# Antibody Variants Against an Archaeal Dehydrogenase Domain

The target is the 3-hydroxyacyl-CoA dehydrogenase NAD binding domain-containing protein from Archaea; the binder is an antibody Fv, numbered sequentially along each chain.

Target sequence: MRLAVIGAGEMGHGIAELAALHGHEVRMRDIKQEFLDRGMERIRWSLGKLVEKNQIRPDQMQEAFDRIHTTLDLAEACRNAWPS

Starting binder: VH: EVKLVESGGGLVKPGGSLKLSCAASGFSIRIYMMSWVRQTADKRLEWVASIFLSGSPAYSGSVKGRFTISRDIARNILYLQMSSLRSEDTAMYYCARFAFLEPEDTHWGQGTLVTVSS VL: DVVVTQTPLSLPVSLGDQASISCRSSEVVDDDDGFRTREWYLQKPGQSPKLLIYKDSNRAPGVPDRFSGSGSGTDFTLKISRVEAEDLGVYYCFDHGIYTAKFGGGTKLEIK

Predicted structure:
Amino acid sequence: MRLAVIGAGEMGHGIAELAALHGHEVRMRDIKQEFLDRGMERIRWSLGKLVEKNQIRPDQMQEAFDRIHTTLDLAEACRNAWPS
Amino acid sequence: EVKLVESGGGLVKPGGSLKLSCAASGFSIRIYMMSWVRQTADKRLEWVASIFLSGSPAYSGSVKGRFTISRDIARNILYLQMSSLRSEDTAMYYCARFAFLEPEDTHWGQGTLVTVSS
Amino acid sequence: DVVVTQTPLSLPVSLGDQASISCRSSEVVDDDDGFRTREWYLQKPGQSPKLLIYKDSNRAPGVPDRFSGSGSGTDFTLKISRVEAEDLGVYYCFDHGIYTAKFGGGTKLEIK
């Protein structure tokens, strides 16, 4: 299932991370590339903490991260996707 | 163990091109911001370019339009394609892994020398 | 355009002296929600730079406690309480934000 997450802020990157960990393909959209890059750093940091705690394996972190795709284009984010 | 090994440096004439490589091991370059930093003969350090986790690049003003940062995730290699080279691009080029939220986990390679000379 | 100014450029010392190195960014920038780190590096001859201090005042793993950092506003400072021979080399400050990455010009710490 492909999900659209609108906004890479505090709630948005957390939703994208959780969905990706559960095997969903995620498109995360924001209006500025800077906000997407911050969101992706927060996701990496958070997944890294889960690996440290032995709650996920390093390969699971990699796989989850690979399911998250960023875009500035709202229409692209929402195409054939379930909004979150 | 994190390792970064640069290669591809050499002597090139002004106006020429050169492609640098950084082979990474011990981690995936897909999940870390990767950067190039150069050190000129006077020992000054200059950030050159970064590629973010999204795949988006950023460049210093001195190289924008002439250099392209890229990565091959499957081979775990970071690249710097340099074009329209000038004498002021002469430097030791380092590959680096920086982070903001855990900056204590910073790594640098040993560098590869680029000399731009007639 | 952000400029980072580092002083002094050369710092001759005797072993056991205290040393102080300063950097100033041309603009006041907050920590940008964790996406800014003001750092100090030491580069010894023939080596790549090694991280000493991050986020103004935190020592990197393995860095002796004679190294301390502080920062306020546009200014950030590295202090070495008692210089040892292994501390000699070139020190660089680094002001690194999400799209901003500026090194200071370097300070050579050397014996008088």

Every structure here is modelled, and every effect is called from a structure prediction model's interface score, with no laboratory measurement behind it.

## 1. Heavy Ile31Pro + heavy Leu101Gln

**Problem.** The starting binder is the first template. Its heavy Ile31 packs against the target's Phe65, and its heavy Leu101 lies against the target's Arg42 and Trp45. Compare the Ile31Pro + Leu101Gln variant with the template: which is predicted to bind the target more tightly?

**Solution.** The template, by a large predicted margin, so it stays. Neither new residue is placed reliably enough to read its contacts. Proline restricts the backbone and glutamine is polar where leucine is greasy; either may contribute, and the pair cannot be separated.

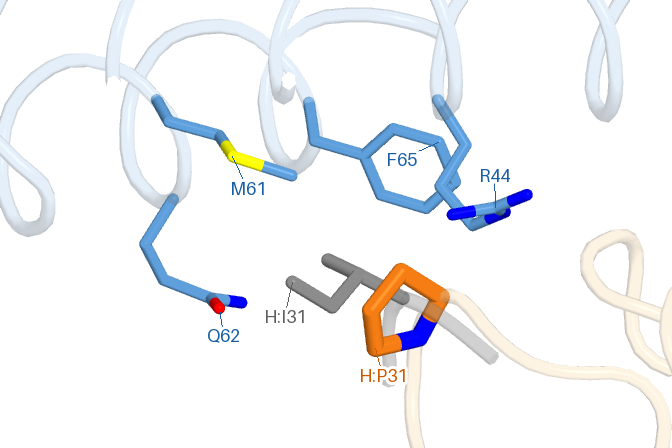
Heavy Ile31Pro near target Arg44, Met61, Gln62 and Phe65, with the old side chain gray, the new one orange and the target blue. Here and below, any dashes link polar atoms that lie close in one sampled model; the text counts only contacts that most of the models share.

## 2. Heavy Phe52Arg + light Tyr99Arg

**Problem.** In the unchanged template, heavy Phe52 packs on the target's Asp37. Light Tyr99 packs on Glu34, hydrogen-bonds to that residue's backbone, and also hydrogen-bonds to Asp37. With both positions changed to arginine, would the binder be expected to hold the target more firmly?

**Solution.** No, about as firmly as before, by prediction; the template stays. Heavy Arg52 still packs on Asp37 and adds a salt bridge to it. Light Arg99 loses the tyrosine's hydrogen bonds but forms a salt bridge with Glu34. Positive charge suits these acidic target residues, which plausibly offsets what is lost.

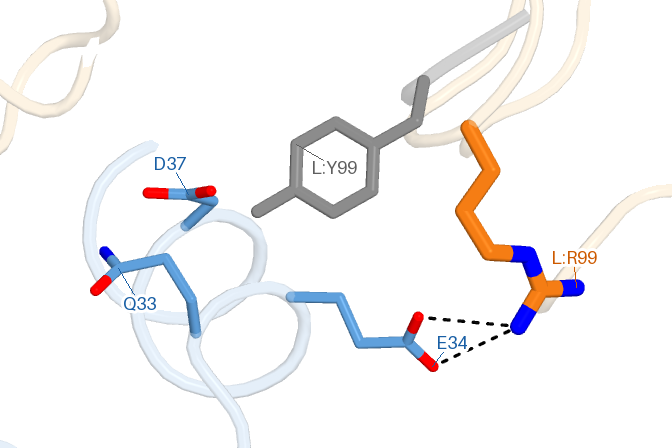
Light Tyr99Arg, shown with target Gln33, Glu34 and Asp37.

## 3. Light Asp32Pro + light Phe35Tyr

**Problem.** Light Asp32 forms a salt bridge with the target's Arg38, though it also sits near the like-charged Glu34. Light Phe35 packs across Arg38, Glu41 and Arg42. Is the Asp32Pro + Phe35Tyr variant a stronger binder?

**Solution.** No, it is predicted to be a plainly weaker one, and the template is kept. Light Pro32 makes no lasting contact. Light Tyr35 packs only on Arg38, with a hydrogen bond to its backbone, and the neighbouring light Asp33 loses its salt bridge with Arg42. Losing negative charge opposite the target's arginines probably hurts, but the two changes are not tested apart.

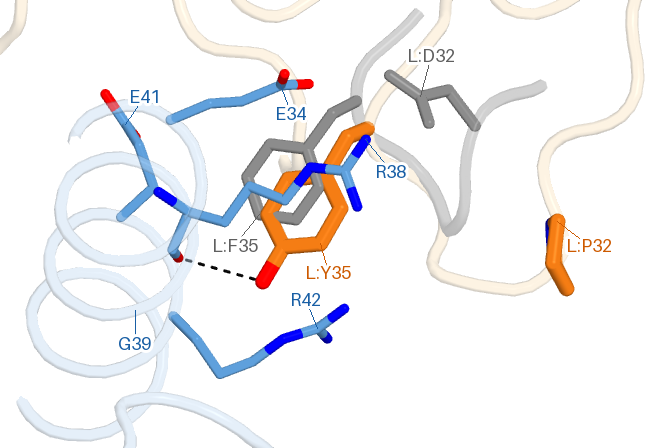
Light Phe35Tyr and Asp32Pro, with target Glu34, Arg38, Gly39, Glu41 and Arg42.

## 4. Heavy Leu101Ile + light Ile98Thr

**Problem.** The template is still the starting binder. Heavy Leu101 packs on the target's Arg42 and Trp45, and light Ile98 on Glu34 and Arg38. Would this variant be expected to bind better or worse than the template?

**Solution.** Worse, the prediction says, so neither change is kept. Yet heavy Ile101 keeps both contacts and adds Glu41, while light Thr98 still packs on Glu34 and gains a hydrogen bond to Arg38. Heavy Glu102 also picks up a hydrogen bond to Trp45. The contacts do not explain the decline.

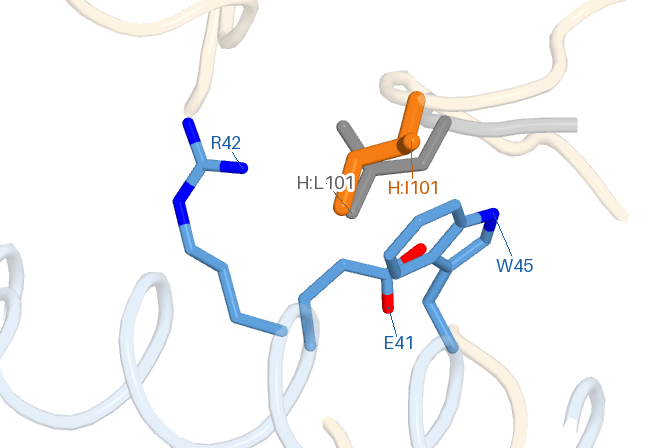
Heavy Leu101Ile beside target Glu41, Arg42 and Trp45.

## 5. Heavy Phe52Leu + light Asp32Tyr

**Problem.** Heavy Phe52 packs on the target's Asp37; light Asp32 pairs with Arg38 while sitting close to Glu34. If we introduce leucine at the first position and tyrosine at the second, should we expect the binder to improve?

**Solution.** No, expect a decline, according to the model; the template remains. Heavy Leu52 still packs on Asp37, but light Tyr32 settles on nothing in the target. The lost charge pairing with Arg38 is a likely cause, though the leucine's share is unknown.

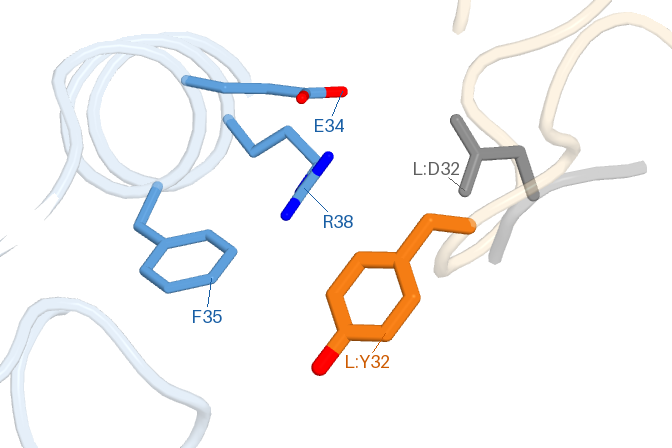
Light Asp32Tyr, drawn with target Glu34, Phe35 and Arg38.

## 6. Heavy Arg30Tyr + light Phe35Gln

**Problem.** In the same template, heavy Arg30 packs on the target's Phe65 and forms a salt bridge with Asp66. Light Phe35 covers Arg38, Glu41 and Arg42. Compare this variant with the template: which is predicted to bind more tightly?

**Solution.** The template, and the predicted gap is large. Heavy Tyr30 does reasonably well on paper, packing on Gln62 and Phe65 and hydrogen-bonding to Asp66. Light Gln35 reaches only Arg38, and light Asp33 loses its salt bridge with Arg42. Replacing a broad aromatic ring with a polar chain may matter here, but the arginine's charge is lost too.

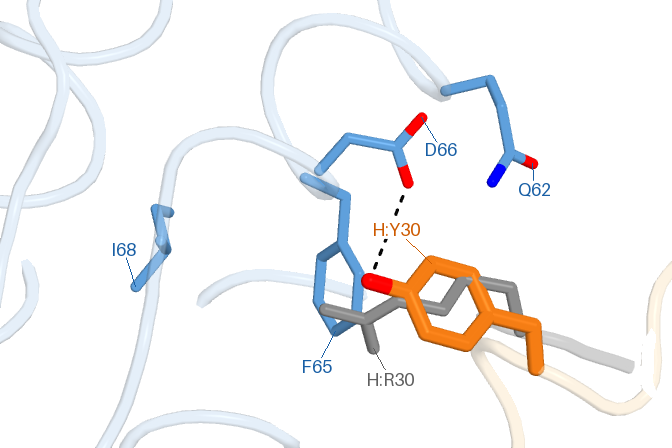
Heavy Arg30Tyr, with target Gln62, Phe65, Asp66 and Ile68.

## 7. Heavy Ile31Leu + heavy Ala99Asp

**Problem.** Heavy Ile31 packs on the target's Phe65, and heavy Ala99 makes only marginal contact with Arg44. With Ile31Leu + Ala99Asp in place, would the binder be expected to grip the target more firmly?

**Solution.** Yes, more firmly, by prediction. Both changes are carried forward, giving a new template. Heavy Leu31 packs on Arg44, Met61 and Phe65, and its backbone hydrogen-bonds to Arg44. Heavy Asp99 forms a salt bridge with Arg44, despite lying near the like-charged Glu41. The added opposite charge is a plausible source of the gain, though leucine may share in it.

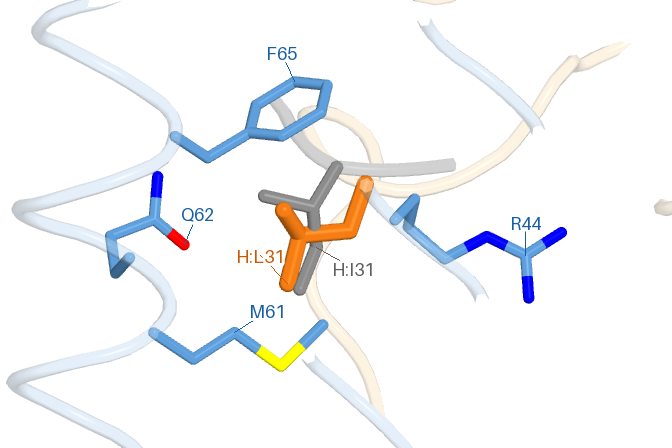
Heavy Ile31Leu among target Arg44, Met61, Gln62 and Phe65.

## 8. Heavy Leu31Ile + heavy Leu101Tyr

**Problem.** In the new template, heavy Leu31 has the contacts just described, and heavy Leu101 packs on the target's Glu41, Arg42 and Trp45. Is the Leu31Ile + Leu101Tyr variant a stronger binder?

**Solution.** No, it is predicted to be weaker, and the template stands. Heavy Ile31 keeps its backbone hydrogen bond but no longer packs on Met61. Heavy Tyr101 gives up Glu41, and heavy Glu102 loses its hydrogen bond to Trp45. Differences in side-chain shape may account for the poorer packing; which change costs more is unclear.

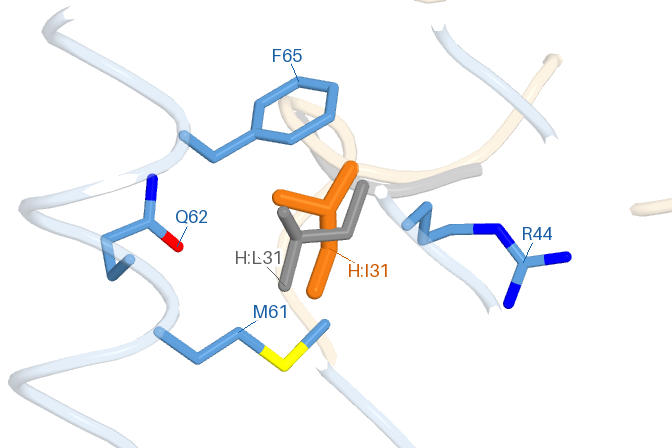
Heavy Leu31Ile, with target Arg44, Met61, Gln62 and Phe65.

## 9. Light Ile98Tyr + light Tyr99Asn

**Problem.** In this template, light Ile98 packs on the target's Glu34. Light Tyr99 packs there too, and hydrogen-bonds to the Glu34 backbone and to Asp37. Would the variant be expected to bind better or worse than the template?

**Solution.** Neither; the two are predicted to be about equal, and the template is kept. Light Tyr98 packs on Glu34, Asp37 and Arg38 and hydrogen-bonds to Glu41 and the Asp37 backbone. Light Asn99 keeps just one hydrogen bond, to Glu34. Gains from the larger residue at 98 may balance losses from the smaller one at 99.

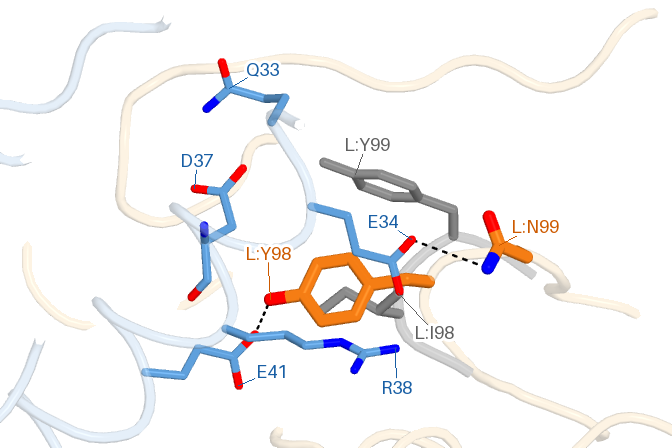
Light Ile98Tyr and Tyr99Asn, with target Gln33, Glu34, Asp37, Arg38 and Glu41.

## 10. Light Phe35Leu + light Ile98Thr

**Problem.** The template still carries light Phe35, packed on the target's Arg38, Glu41 and Arg42, and light Ile98, packed on Glu34. If we introduce leucine and threonine here, should we expect the binder to improve?

**Solution.** No, a decline is predicted, and the template is unchanged. Light Leu35 touches only Arg38, while light Thr98 packs on Glu34 and Arg38. Light Asp33 also loses its salt bridge with Arg42. Leucine is smaller than phenylalanine and lacks its ring, which may explain the reduced coverage, but threonine's part is not isolated.

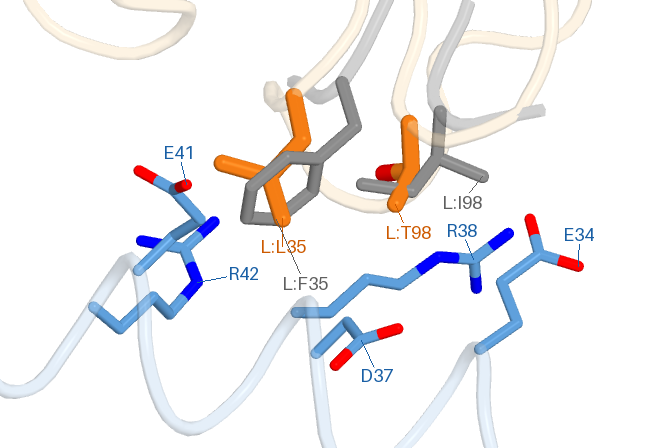
Light Ile98Thr and Phe35Leu, with target Glu34, Asp37, Arg38, Glu41 and Arg42.

## 11. Light Gly34Asp + light Ile98Leu

**Problem.** Light Gly34 has only a marginal contact with the target's Arg42, and light Ile98 packs on Glu34. Compare the Gly34Asp + Ile98Leu variant with the template: which is predicted to bind the target more tightly?

**Solution.** The variant, so both changes join the template. Light Asp34 packs on Arg42 and forms a salt bridge with it, replacing the one from light Asp33. Light Asp30 and Asp31 now pair with Arg38, and light Leu98 still packs on Glu34. Better-matched charge is the likely reason, with any contribution from leucine unresolved.

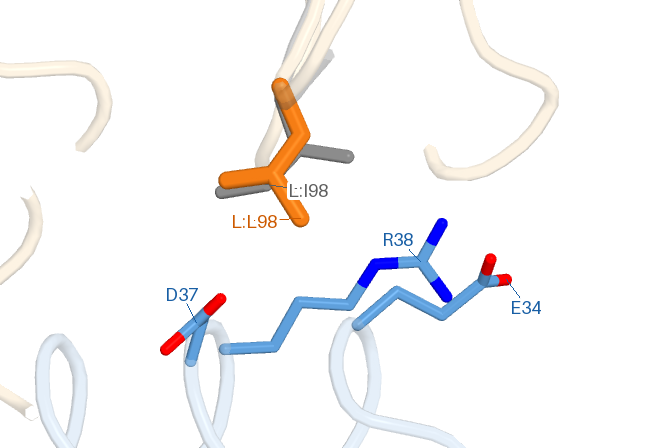
Light Ile98Leu beside target Glu34, Asp37 and Arg38.

## 12. Heavy Arg30Met + light Asp34Ile

**Problem.** In the updated template, heavy Arg30 packs on the target's Phe65 and pairs with Asp66, while light Asp34 pairs with Arg42. Would swapping in methionine and isoleucine be expected to make the binder hold more firmly?

**Solution.** No, less firmly, by prediction; the template stays. Heavy Met30 packs on Phe65 and Asp66 but cannot form a salt bridge, and light Ile34 hardly meets Arg42. Both changes remove a charge that faces its opposite, which fits the decline without dividing the blame.

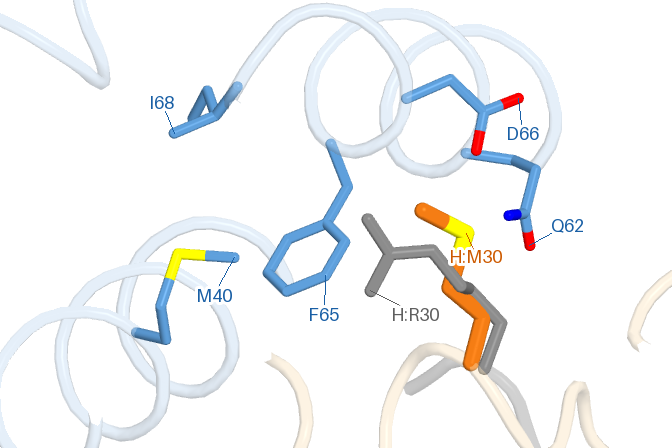
Heavy Arg30Met, with target Met40, Gln62, Phe65, Asp66 and Ile68.

## 13. Heavy Ser54Thr + light Asp32Ser

**Problem.** Heavy Ser54 hydrogen-bonds to the target's Gln33 and Asp37. Light Asp32 packs on Arg38 and forms a salt bridge with it. Is this variant a stronger binder than the template?

**Solution.** No, it is predicted to bind about as well, so the template is retained. Heavy Thr54 keeps both hydrogen bonds and packs on Leu36, Asp37, Met40 and Thr70. Light Ser32 makes no stable contact, and light Asp30 and Asp31 lose their pairing with Arg38, but light Asp33 takes it up. That substitute negative charge may soften the loss.

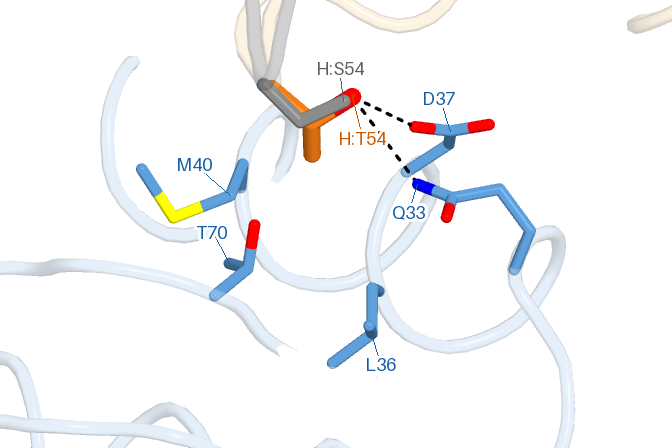
Heavy Ser54Thr, with target Gln33, Leu36, Asp37, Met40 and Thr70.

## 14. Heavy Ser54Thr + light Asp31Glu

**Problem.** The template again has heavy Ser54, hydrogen-bonded to the target's Gln33 and Asp37, and light Asp31, paired with Arg38. Would this variant be expected to bind better or worse?

**Solution.** Neither; the prediction is level, and the template remains. Heavy Thr54 again keeps its hydrogen bonds and adds the same packing. Light Glu31 finds no steady partner: the charge is the same, but the side chain is longer, which may not suit this spot.

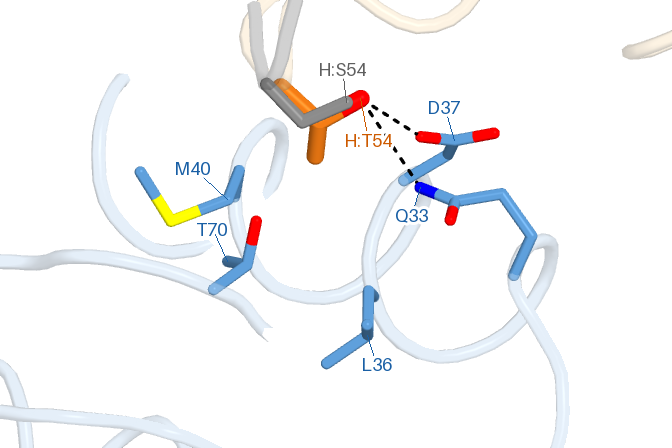
Heavy Ser54Thr in the second pairing, with target Gln33, Leu36, Asp37, Met40 and Thr70.

## 15. Light Asp56Val + light Ala60Phe

**Problem.** Neither light Asp56 nor light Ala60 has a steady contact with the target in the template. If we introduce valine and phenylalanine, should we expect the binder to improve?

**Solution.** No, expect no meaningful change, by prediction. The new residues make no steady contact either, so there is little at the interface for them to alter. The template stays.

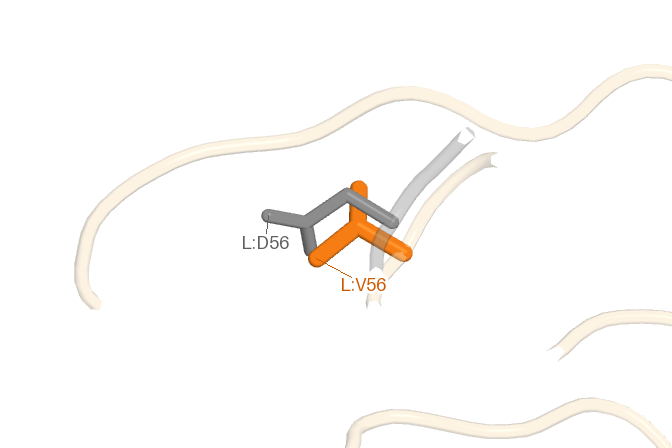
Light Asp56Val, with no target residue close enough to be drawn.

## The final binder

The overall best is the template set by variant 11, predicted to bind better than the starting binder. It carries heavy Ile31Leu + Ala99Asp and light Gly34Asp + Ile98Leu.

Final binder: VH: EVKLVESGGGLVKPGGSLKLSCAASGFSIRLYMMSWVRQTADKRLEWVASIFLSGSPAYSGSVKGRFTISRDIARNILYLQMSSLRSEDTAMYYCARFDFLEPEDTHWGQGTLVTVSS VL: DVVVTQTPLSLPVSLGDQASISCRSSEVVDDDDDFRTREWYLQKPGQSPKLLIYKDSNRAPGVPDRFSGSGSGTDFTLKISRVEAEDLGVYYCFDHGLYTAKFGGGTKLEIK

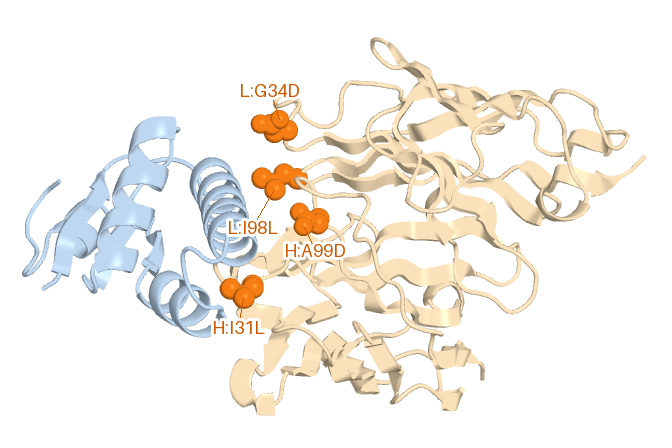
The whole final complex, target pale blue and binder pale orange, with the side chains that differ from the start as orange spheres.

## What this target wants from a binder

The predictions favor acidic side chains facing the target's arginines: heavy Asp99 for Arg44, light Asp34 for Arg42, and light Asp30, Asp31 and Asp32 for Arg38. Light 32 tolerates serine once neighbouring aspartates can compensate, but its proline and tyrosine changes fall in weaker pairs.

Heavy 30 favors arginine, which meets Phe65 and Asp66. Heavy 31 favors leucine, and heavy 101 also looks best as leucine, since glutamine, isoleucine and tyrosine there all appear in declining pairs. Light 35 favors phenylalanine; tyrosine, glutamine and leucine all accompany declines. Light 98 favors a hydrophobic side chain such as leucine, with tyrosine tolerated and threonine present in two weaker variants.

Near Gln33, Glu34 and Asp37, hydrogen-bonding residues fit: serine or threonine at heavy 54, and tyrosine at light 99. Arginine at heavy 52 and light 99 together is tolerated.

What to avoid, on these predictions, is removing charges that already face their opposites, trimming the ring at light 35, or placing proline at heavy 31 or light 32. Because every variant pairs two changes, these remain leanings for single positions, not proofs.